Edits to a minibinder against a four-helix bundle protein

The target is a four-helix bundle protein from the Patescibacteria group.

Target sequence: MERFHDKLKKKMDKFAHLAYKITKDFPKNELYGATSQLRRAALSVILNYIEGYARKRHLIKINFFETSYGSLQESKYLLEFALKENWLKHDDYASIDGLANEIGAMLWKTIEHITRDT

Starting binder sequence: MTEEEKDRRGRAFAKELGAALKAGEVTPEQAIERIKAAGKANGLDRQKAVQVFADTLMNIVDDPETFNAFFKALQ

Backbone model:
Amino acid sequence: MERFHDKLKKKMDKFAHLAYKITKDFPKNELYGATSQLRRAALSVILNYIEGYARKRHLIKINFFETSYGSLQESKYLLEFALKENWLKHDDYASIDGLANEIGAMLWKTIEHITRDT
Amino acid sequence: MTEEEKDRRGRAFAKELGAALKAGEVTPEQAIERIKAAGKANGLDRQKAVQVFADTLMNIVDDPETFNAFFKALQ
């Protein structure tokens, strides 16, 4: 059976790839703007999670997991912005936003569990 | 060294490393070790190292095979 950690990391990997896929259709003049910002934020979700998971000290783990959660929120804002600008179709938005919400719930549970054990 | 200078050097390093990865001059594992070594040499904390990993990935996104290999190695 798949561990909670493996499920969460897999969802974050999917989120990063999906962010790259949908930003391919963003306006070319946003390449160093919204496209770059969303791609960086999406990568930061998984990269900070991996770093926090690898650390031993709970306060250090929480710091990285909270940074991951913050990057997720930035990603959600940029996705909503892209929807409002009509750069992103509603069905594509609903799909990636749903995944972001699943990741957010799992990350919150992770932080909550570590905080209880601290 | 100022935080802006550290950030500028990190971005320059990520750009150079991305080019080396695309050229096949370094493996994903070698790139990871170079980022860690550069961070140690420059007193970069682990949060700045994560930024360099992200920037390196962003510099190779136009080469999906290289991107996926490096991204997988980081996981």
């Amino acid at each position: 059976m798949e561990r909670f950690h493996d499920k969460l990391k897999k969802k974050m990997d999917k989120f990063a790839h999906l962010a790259y896929k949908i930003t391919k259709d963003f306006p070319k003049n946003e390449l160093y703007g919204a496209t770059s910002q969303l791609r960086r934020a999406a990568l930061s979700v998984i990269l900070n999670y991996i770093e926090g998971y690898a650390r031993k000290r709970h306060l250090i783990k929480i710091n990285f997991f909270e940074t991951s959660y913050g990057s997720l929120q930035e990603s959600k804002y940029l996705l909503e912005f892209a929807l409002k600008e009509n750069w992103l179709k509603h069905d594509d938005y609903a799909s990636i936003d749903g995944l972001a919400n699943e990741i957010g719930a799992m990350l919150w549970k992770t932080i909550e569990h570590i905080t209880r054990d601290t | 060294m100022t935080e802006e200078e550290k950030d500028r050097r990190g971005r320059a390093f990520a750009k150079e490393l991305g080019a080396a990865l695309k050229a096949g001059e370094v493996t994903p594992e070698q790139a990871i070790e170079r980022i860690k070594a550069a961070g140690k040499a420059n007193g970069l904390d682990r949060q700045k190292a994560v930024q360099v990993f992200a920037d390196t990935l962003m510099n190779i996104v136009d080469d999906p095979e290289t991107f996926n290999a490096f991204f997988k190695a980081l996981q």

All structures and binding outcomes here are a model's predictions, not measurements.

Round 1 puts valine in place of Leu57, a residue on the binder's third helix that rests against target Leu43. The modelled interaction gets much weaker, and the starting design remains the incumbent. The model cannot place the variant with confidence. Valine is shorter and less suited to a helix, so it may fail to reach Leu43 or may unsettle the binder's fold.

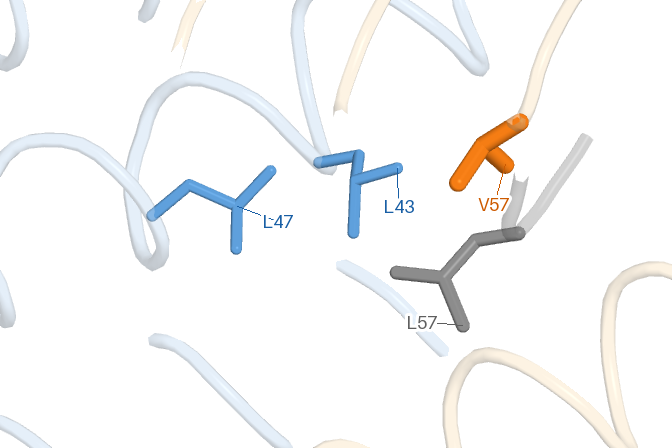
Valine in place of Leu57 near target Leu43 and Leu47, with the old side chain gray, the new one orange and target residues blue. These views use one predicted model apiece and draw its polar contacts as dashes; the text goes by what most predictions agree on, which may be fewer bonds.

Round 2 edits the binder's fourth helix, with aspartate in place of Asn68 and alanine in place of Leu74. Asn68 grazes target His17, while Leu74 lies against target Leu47. Predicted binding is sharply reduced, and both edits are dropped. No reliable complex emerges. Lost hydrophobic cover for Leu47 is a plausible cause, though the added charge could also contribute.

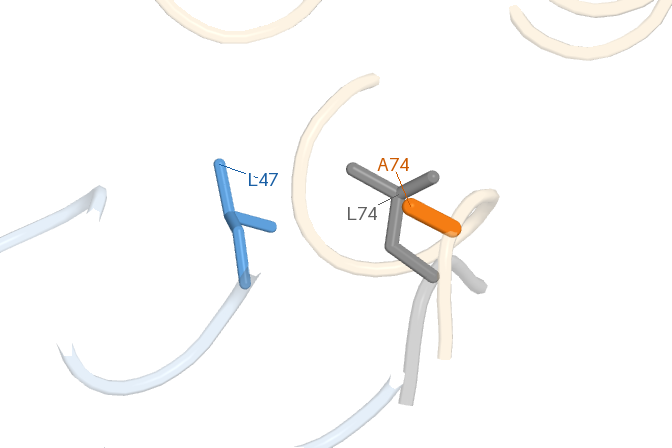
Alanine in place of Leu74, beside target Leu47.

Round 3 tries glycine in place of Gln47 and isoleucine in place of Ala54, both on the third helix. Gln47 meets target Phe64 and hydrogen-bonds to Thr67, and Ala54 only just reaches target Leu43 and Leu47. The variant is a far better predicted binder and becomes the incumbent. Gly47 hardly contacts Phe64, while Ile54 settles against target Arg40, Leu43 and Ser44. The larger hydrophobic side chain probably fills space that alanine leaves empty, but this round cannot divide the credit.

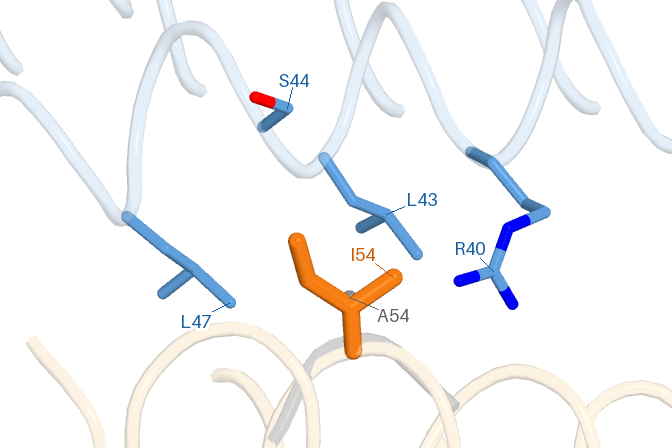
Isoleucine in place of Ala54, with target Arg40, Leu43, Ser44 and Leu47.

Round 4 puts glutamine back in place of Gly47, which lightly brushes target Phe64. Predicted binding falls steeply, so glycine stays. Gln47 sits against Phe64 again, but without its earlier hydrogen bond. Elsewhere, binder Phe71 loses its packing against target Ala16, as does binder Gln75 against target Ile46. Glycine therefore matters in this design, perhaps because it lets the binder seat its fourth helix more closely.

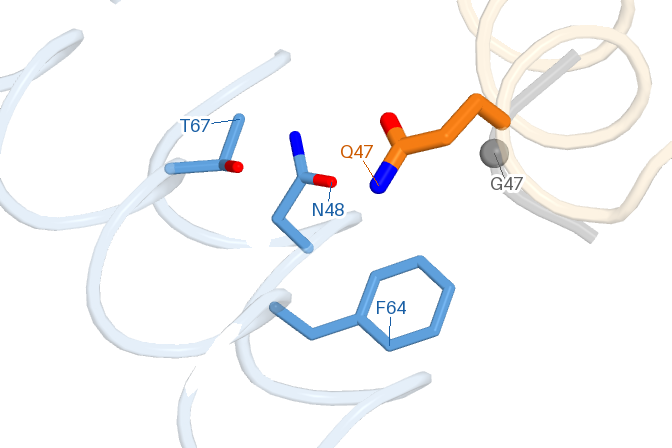
Glutamine in place of Gly47, with target Asn48, Phe64 and Thr67.

Round 5 places glutamine in place of Val61, a binder loop residue lying against target Tyr20. The modelled interaction gets stronger, and the edit is carried forward. Gln61 keeps the contact with Tyr20 and adds a hydrogen bond to it. Tyrosine offers both a ring and a hydroxyl, and a longer side chain with a polar tip likely makes fuller use of it.

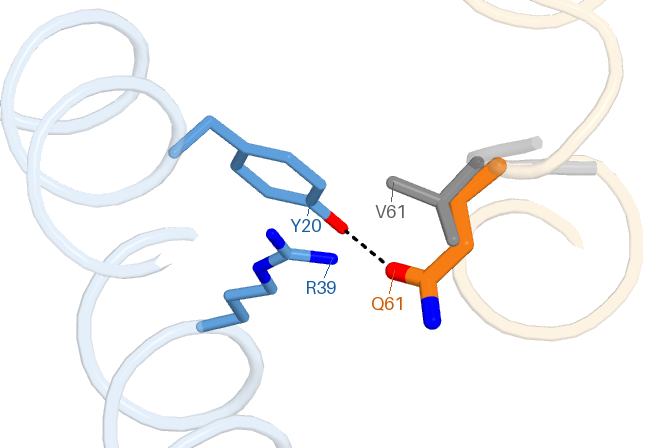
Glutamine in place of Val61, with target Tyr20 and Arg39.

Round 6 tests glutamate in place of Val50, which sits on the third helix against target Leu47 and Glu51. By the model, this variant is much less likely to bind, and it is set aside. There is no trustworthy pose to inspect, but a negative charge would probably be ill suited to a spot between a leucine and another glutamate.

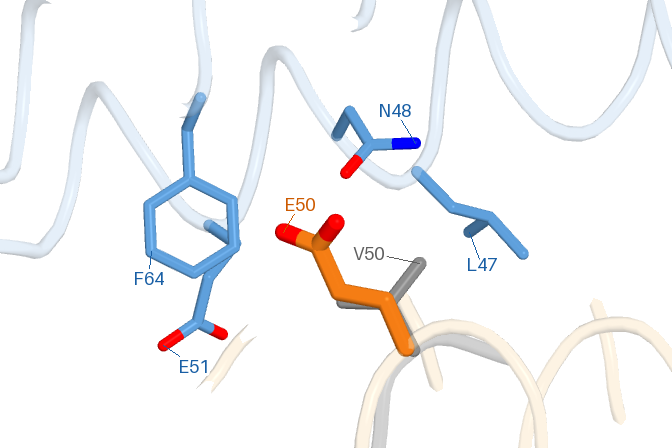
Glutamate in place of Val50, laid onto the earlier design's pose, with target Leu47, Asn48, Glu51 and Phe64.

Round 7 again tries glutamine in place of Gly47, now with Gln61 in the binder. The glycine still only skims target Phe64. Predicted binding is essentially unchanged, and the incumbent keeps glycine. Gln47 rests on Phe64 as in round 4, but this time the fourth helix loses no contacts. The cost of glutamine seems to depend on the rest of the binder, and the loop's hydrogen bond may help hold the pose.

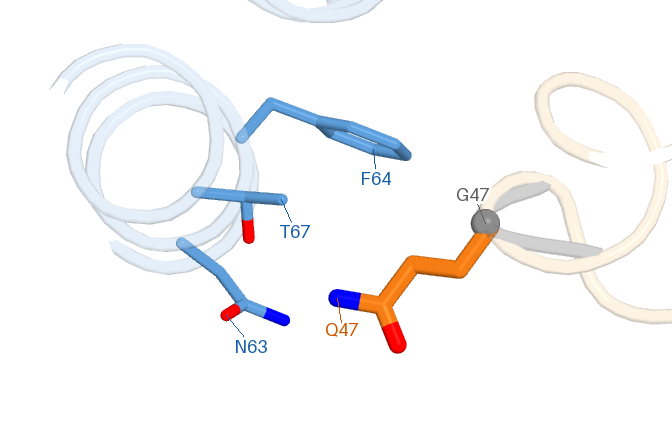
Glutamine in place of Gly47, with target Asn63, Phe64 and Thr67.

Round 8 combines aspartate in place of Phe53, on the third helix, with tyrosine in place of Leu74. Both old residues meet target Leu47, Phe53 faintly and Leu74 closely. The result is a poorer predicted binder and is not kept. Asp53 remains at the fringe of Leu47, while Tyr74 covers target Leu47 and Ile50. These contacts do not explain the decline, which might reflect aspartate's low helix preference or an awkward fit for the tyrosine ring.

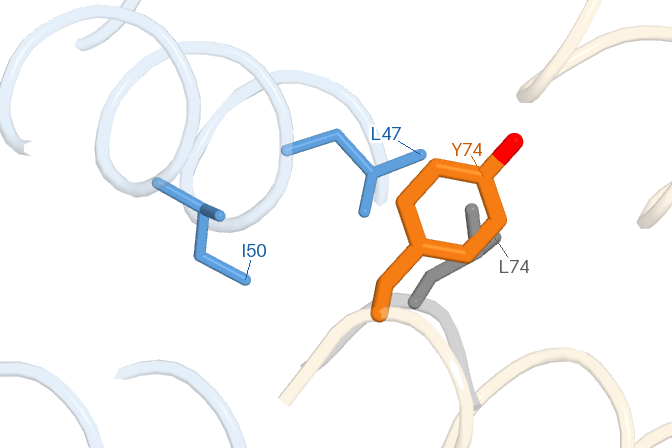
Tyrosine in place of Leu74, with target Leu47 and Ile50.

Round 9 has serine in place of Asn68 and valine in place of Phe71, both on the fourth helix. Asn68 brushes target His17, whereas Phe71 nestles among target Ala16, His17, Leu43 and Ile46. The modelled interaction becomes far weaker, and the incumbent stands. Ser68 has no consistent partner, Val71 merely grazes target Asp13, and binder Gln75 loses its packing against target Ile46 and Ile50. Removing the ring probably empties a hydrophobic patch and loosens the binder's end, though serine's part is not isolated.

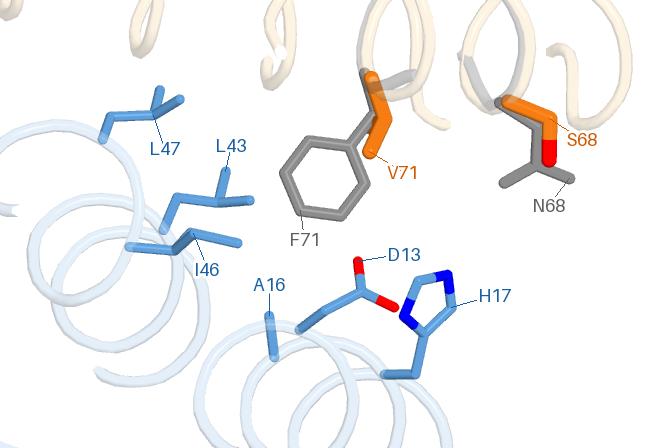
Valine in place of Phe71 and serine in place of Asn68, with target Asp13, Ala16, His17, Leu43, Ile46 and Leu47.

Round 10 pairs lysine in place of Val50 with valine in place of Phe67. Val50 contacts target Leu47 and Glu51, and Phe67, on the fourth helix, leans on target Tyr20. Predicted binding is greatly reduced, and neither edit is retained. The model finds no dependable arrangement for the two proteins. Lysine could in principle pair with Glu51, but its charge beside Leu47, the loss of the ring at Tyr20, or both may outweigh that.

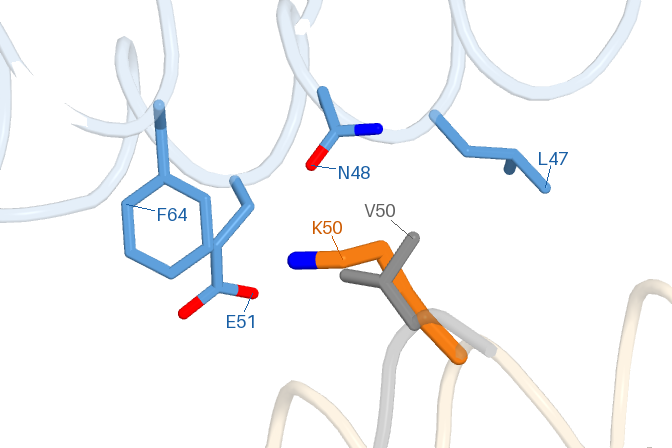
Lysine in place of Val50, with target Leu47, Asn48, Glu51 and Phe64.

Round 11 uses leucine in place of Val50 and isoleucine in place of Phe71. The valine lies on target Leu47 and Glu51, and the phenylalanine on target Ala16, His17, Leu43 and Ile46. This is a much poorer predicted binder, so the incumbent holds. Leu50 keeps valine's partners and also reaches target Asn48 and Phe64, but Ile71 makes only glancing contact with target Asp13, His17, Leu43 and Ile46. As in round 9, a smaller hydrophobic residue appears unable to replace the ring, although crowding by Leu50 cannot be excluded.

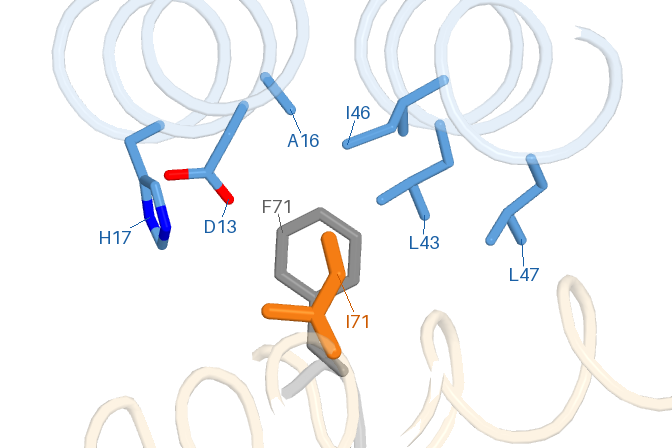
Isoleucine in place of Phe71, with target Asp13, Ala16, His17, Leu43, Ile46 and Leu47.

Round 12 puts glutamate in place of Met58, which extends from the third helix across target Ser36, Arg39, Arg40 and Leu43. Predicted binding stays about level, and methionine is retained. Glu58 hydrogen-bonds to Ser36 and lies along Arg40, forming a salt bridge with it. The new polar interactions seem roughly to repay the lost packing.

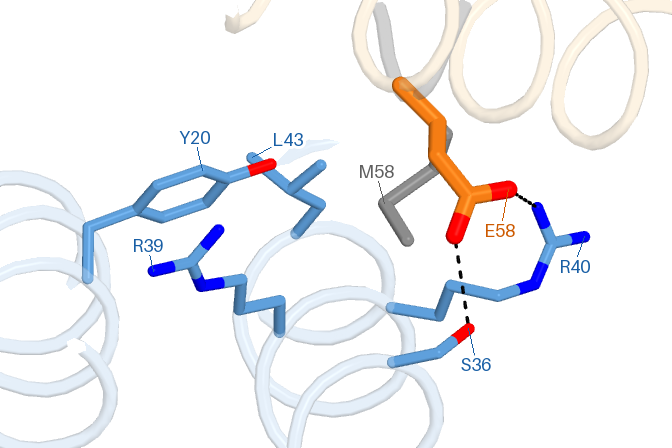
Glutamate in place of Met58, with target Tyr20, Ser36, Arg39, Arg40 and Leu43.

Round 13 brings phenylalanine in place of Val50 and tyrosine in place of Asp55. Val50 sits against target Leu47 and Glu51, and Asp55, on the same helix, forms a salt bridge with target Arg40. The model rates the variant far less likely to bind, and it is discarded. Its position on the target is uncertain. A ring may be too bulky for valine's site, and tyrosine gives up the charge pairing, so either edit could be responsible.

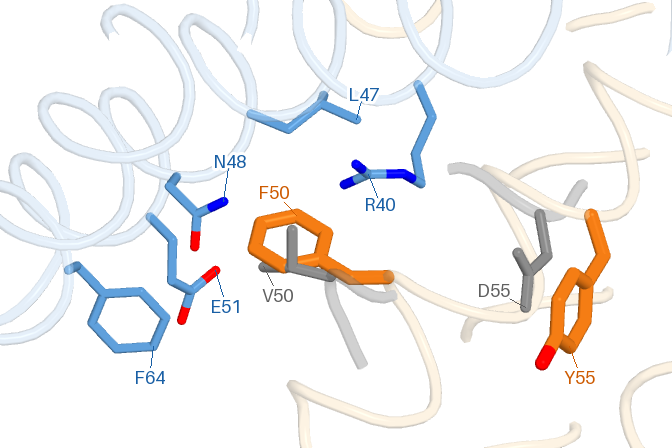
Phenylalanine in place of Val50 and tyrosine in place of Asp55, with target Arg40, Leu47, Asn48, Glu51 and Phe64.

Round 14 tries arginine in place of Leu74, the fourth-helix residue covering target Leu47. The modelled interaction weakens greatly, and leucine stays. Arg74 forms a salt bridge with target Glu51, and the interface rearranges. Binder Phe53 and Ile54 close onto Leu47, and binder Gln61 hydrogen-bonds to the backbone of target Leu31. Meanwhile, binder Arg46, Val50 and Leu57 lose their packing against target Glu51, Leu47 and Leu43, respectively. The new charge pair apparently does not make up for the disturbed hydrophobic centre.

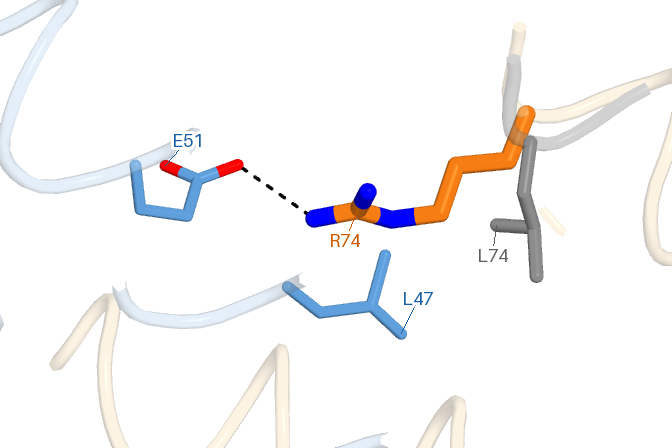
Arginine in place of Leu74, with the old binder laid onto the new pose beside target Leu47 and Glu51.

Round 15 tests lysine in place of Arg46 on the third helix. The arginine touches target Glu51 and Phe64, makes a salt bridge with Glu51 and lies near the like charge of target Arg55. There is little change in predicted binding, and the incumbent keeps arginine. Lys46 still touches Glu51 and Phe64, but has neither the salt bridge nor the close approach to Arg55. Losing an attraction and a repulsion together may leave the balance even.

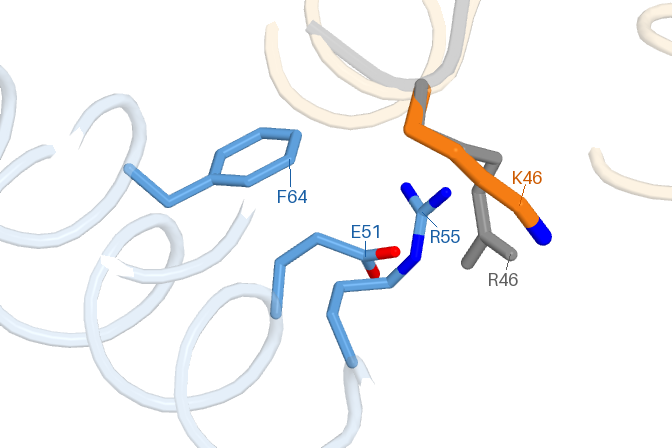
Lysine in place of Arg46, with target Glu51, Arg55 and Phe64.

Round 16 puts glutamine in place of Ala49 and lysine in place of Phe53, both on the third helix. Ala49 has no lasting contact with the target, and Phe53 skims target Leu47. Predicted binding is improved, and the variant becomes the incumbent. Gln49 likewise finds no regular partner, while Lys53 lightly touches target Leu47 and Glu51. Such sparse contacts leave the gain unexplained. A positive charge near Glu51 or a more polar helix surface might help, but neither edit is tested alone.

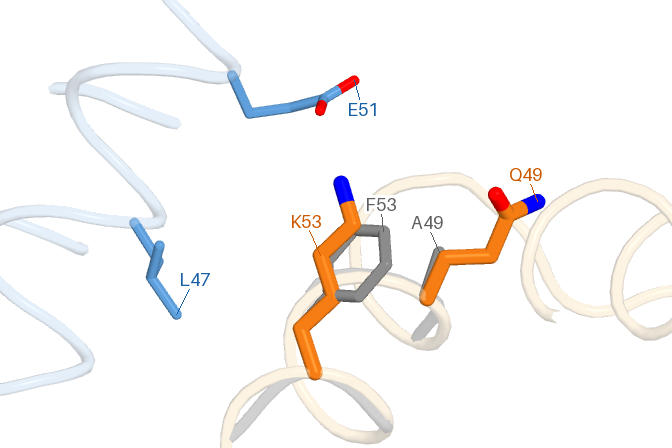
Lysine in place of Phe53 and glutamine in place of Ala49, with target Leu47 and Glu51.

The best design overall is the round 16 variant, a far better predicted binder than the start, with a confidently modelled interface. It carries Gly47, Gln49, Lys53, Ile54 and Gln61.

Final binder sequence: MTEEEKDRRGRAFAKELGAALKAGEVTPEQAIERIKAAGKANGLDRGKQVQVKIDTLMNIQDDPETFNAFFKALQ

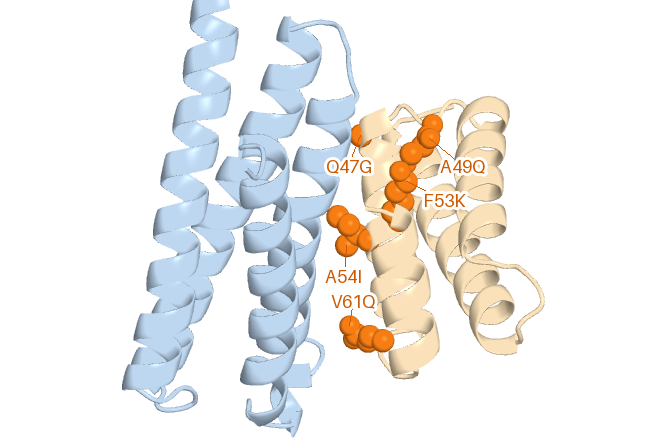
The whole final complex, with the target pale blue, the binder pale orange and the side chains that differ from the start as orange spheres.

The predictions favor a binder that covers target Leu43, Ile46 and Leu47 with well-fitted hydrophobic side chains. On the binder, that means leucine at 57 and 74, a compact valine at 50 and phenylalanine at 71, although position 71 is only ever edited alongside another. Binder Ile54 with Gly47 is favored as a pair, and the benefit of glycine depends on the surrounding design.

Around that centre, the model favors binder Gln61 for its hydrogen bond to target Tyr20, which binder Phe67 also contacts, and it prefers binder Gln49 and Lys53 together. Binder Gln75, never edited, hydrogen-bonds with target Lys9 and Asp13 and rests against target Ile46 and Ile50. There is latitude at binder position 58, for methionine or glutamate, and at 46, for arginine or lysine. The predictions argue against shortening Leu57, shrinking Phe71 or putting a charge at 50 or 74, even where the target offers a salt bridge. With less certainty, because those edits come in pairs, they also discourage a ring at binder position 50 and the loss of binder Asp55 or Phe67.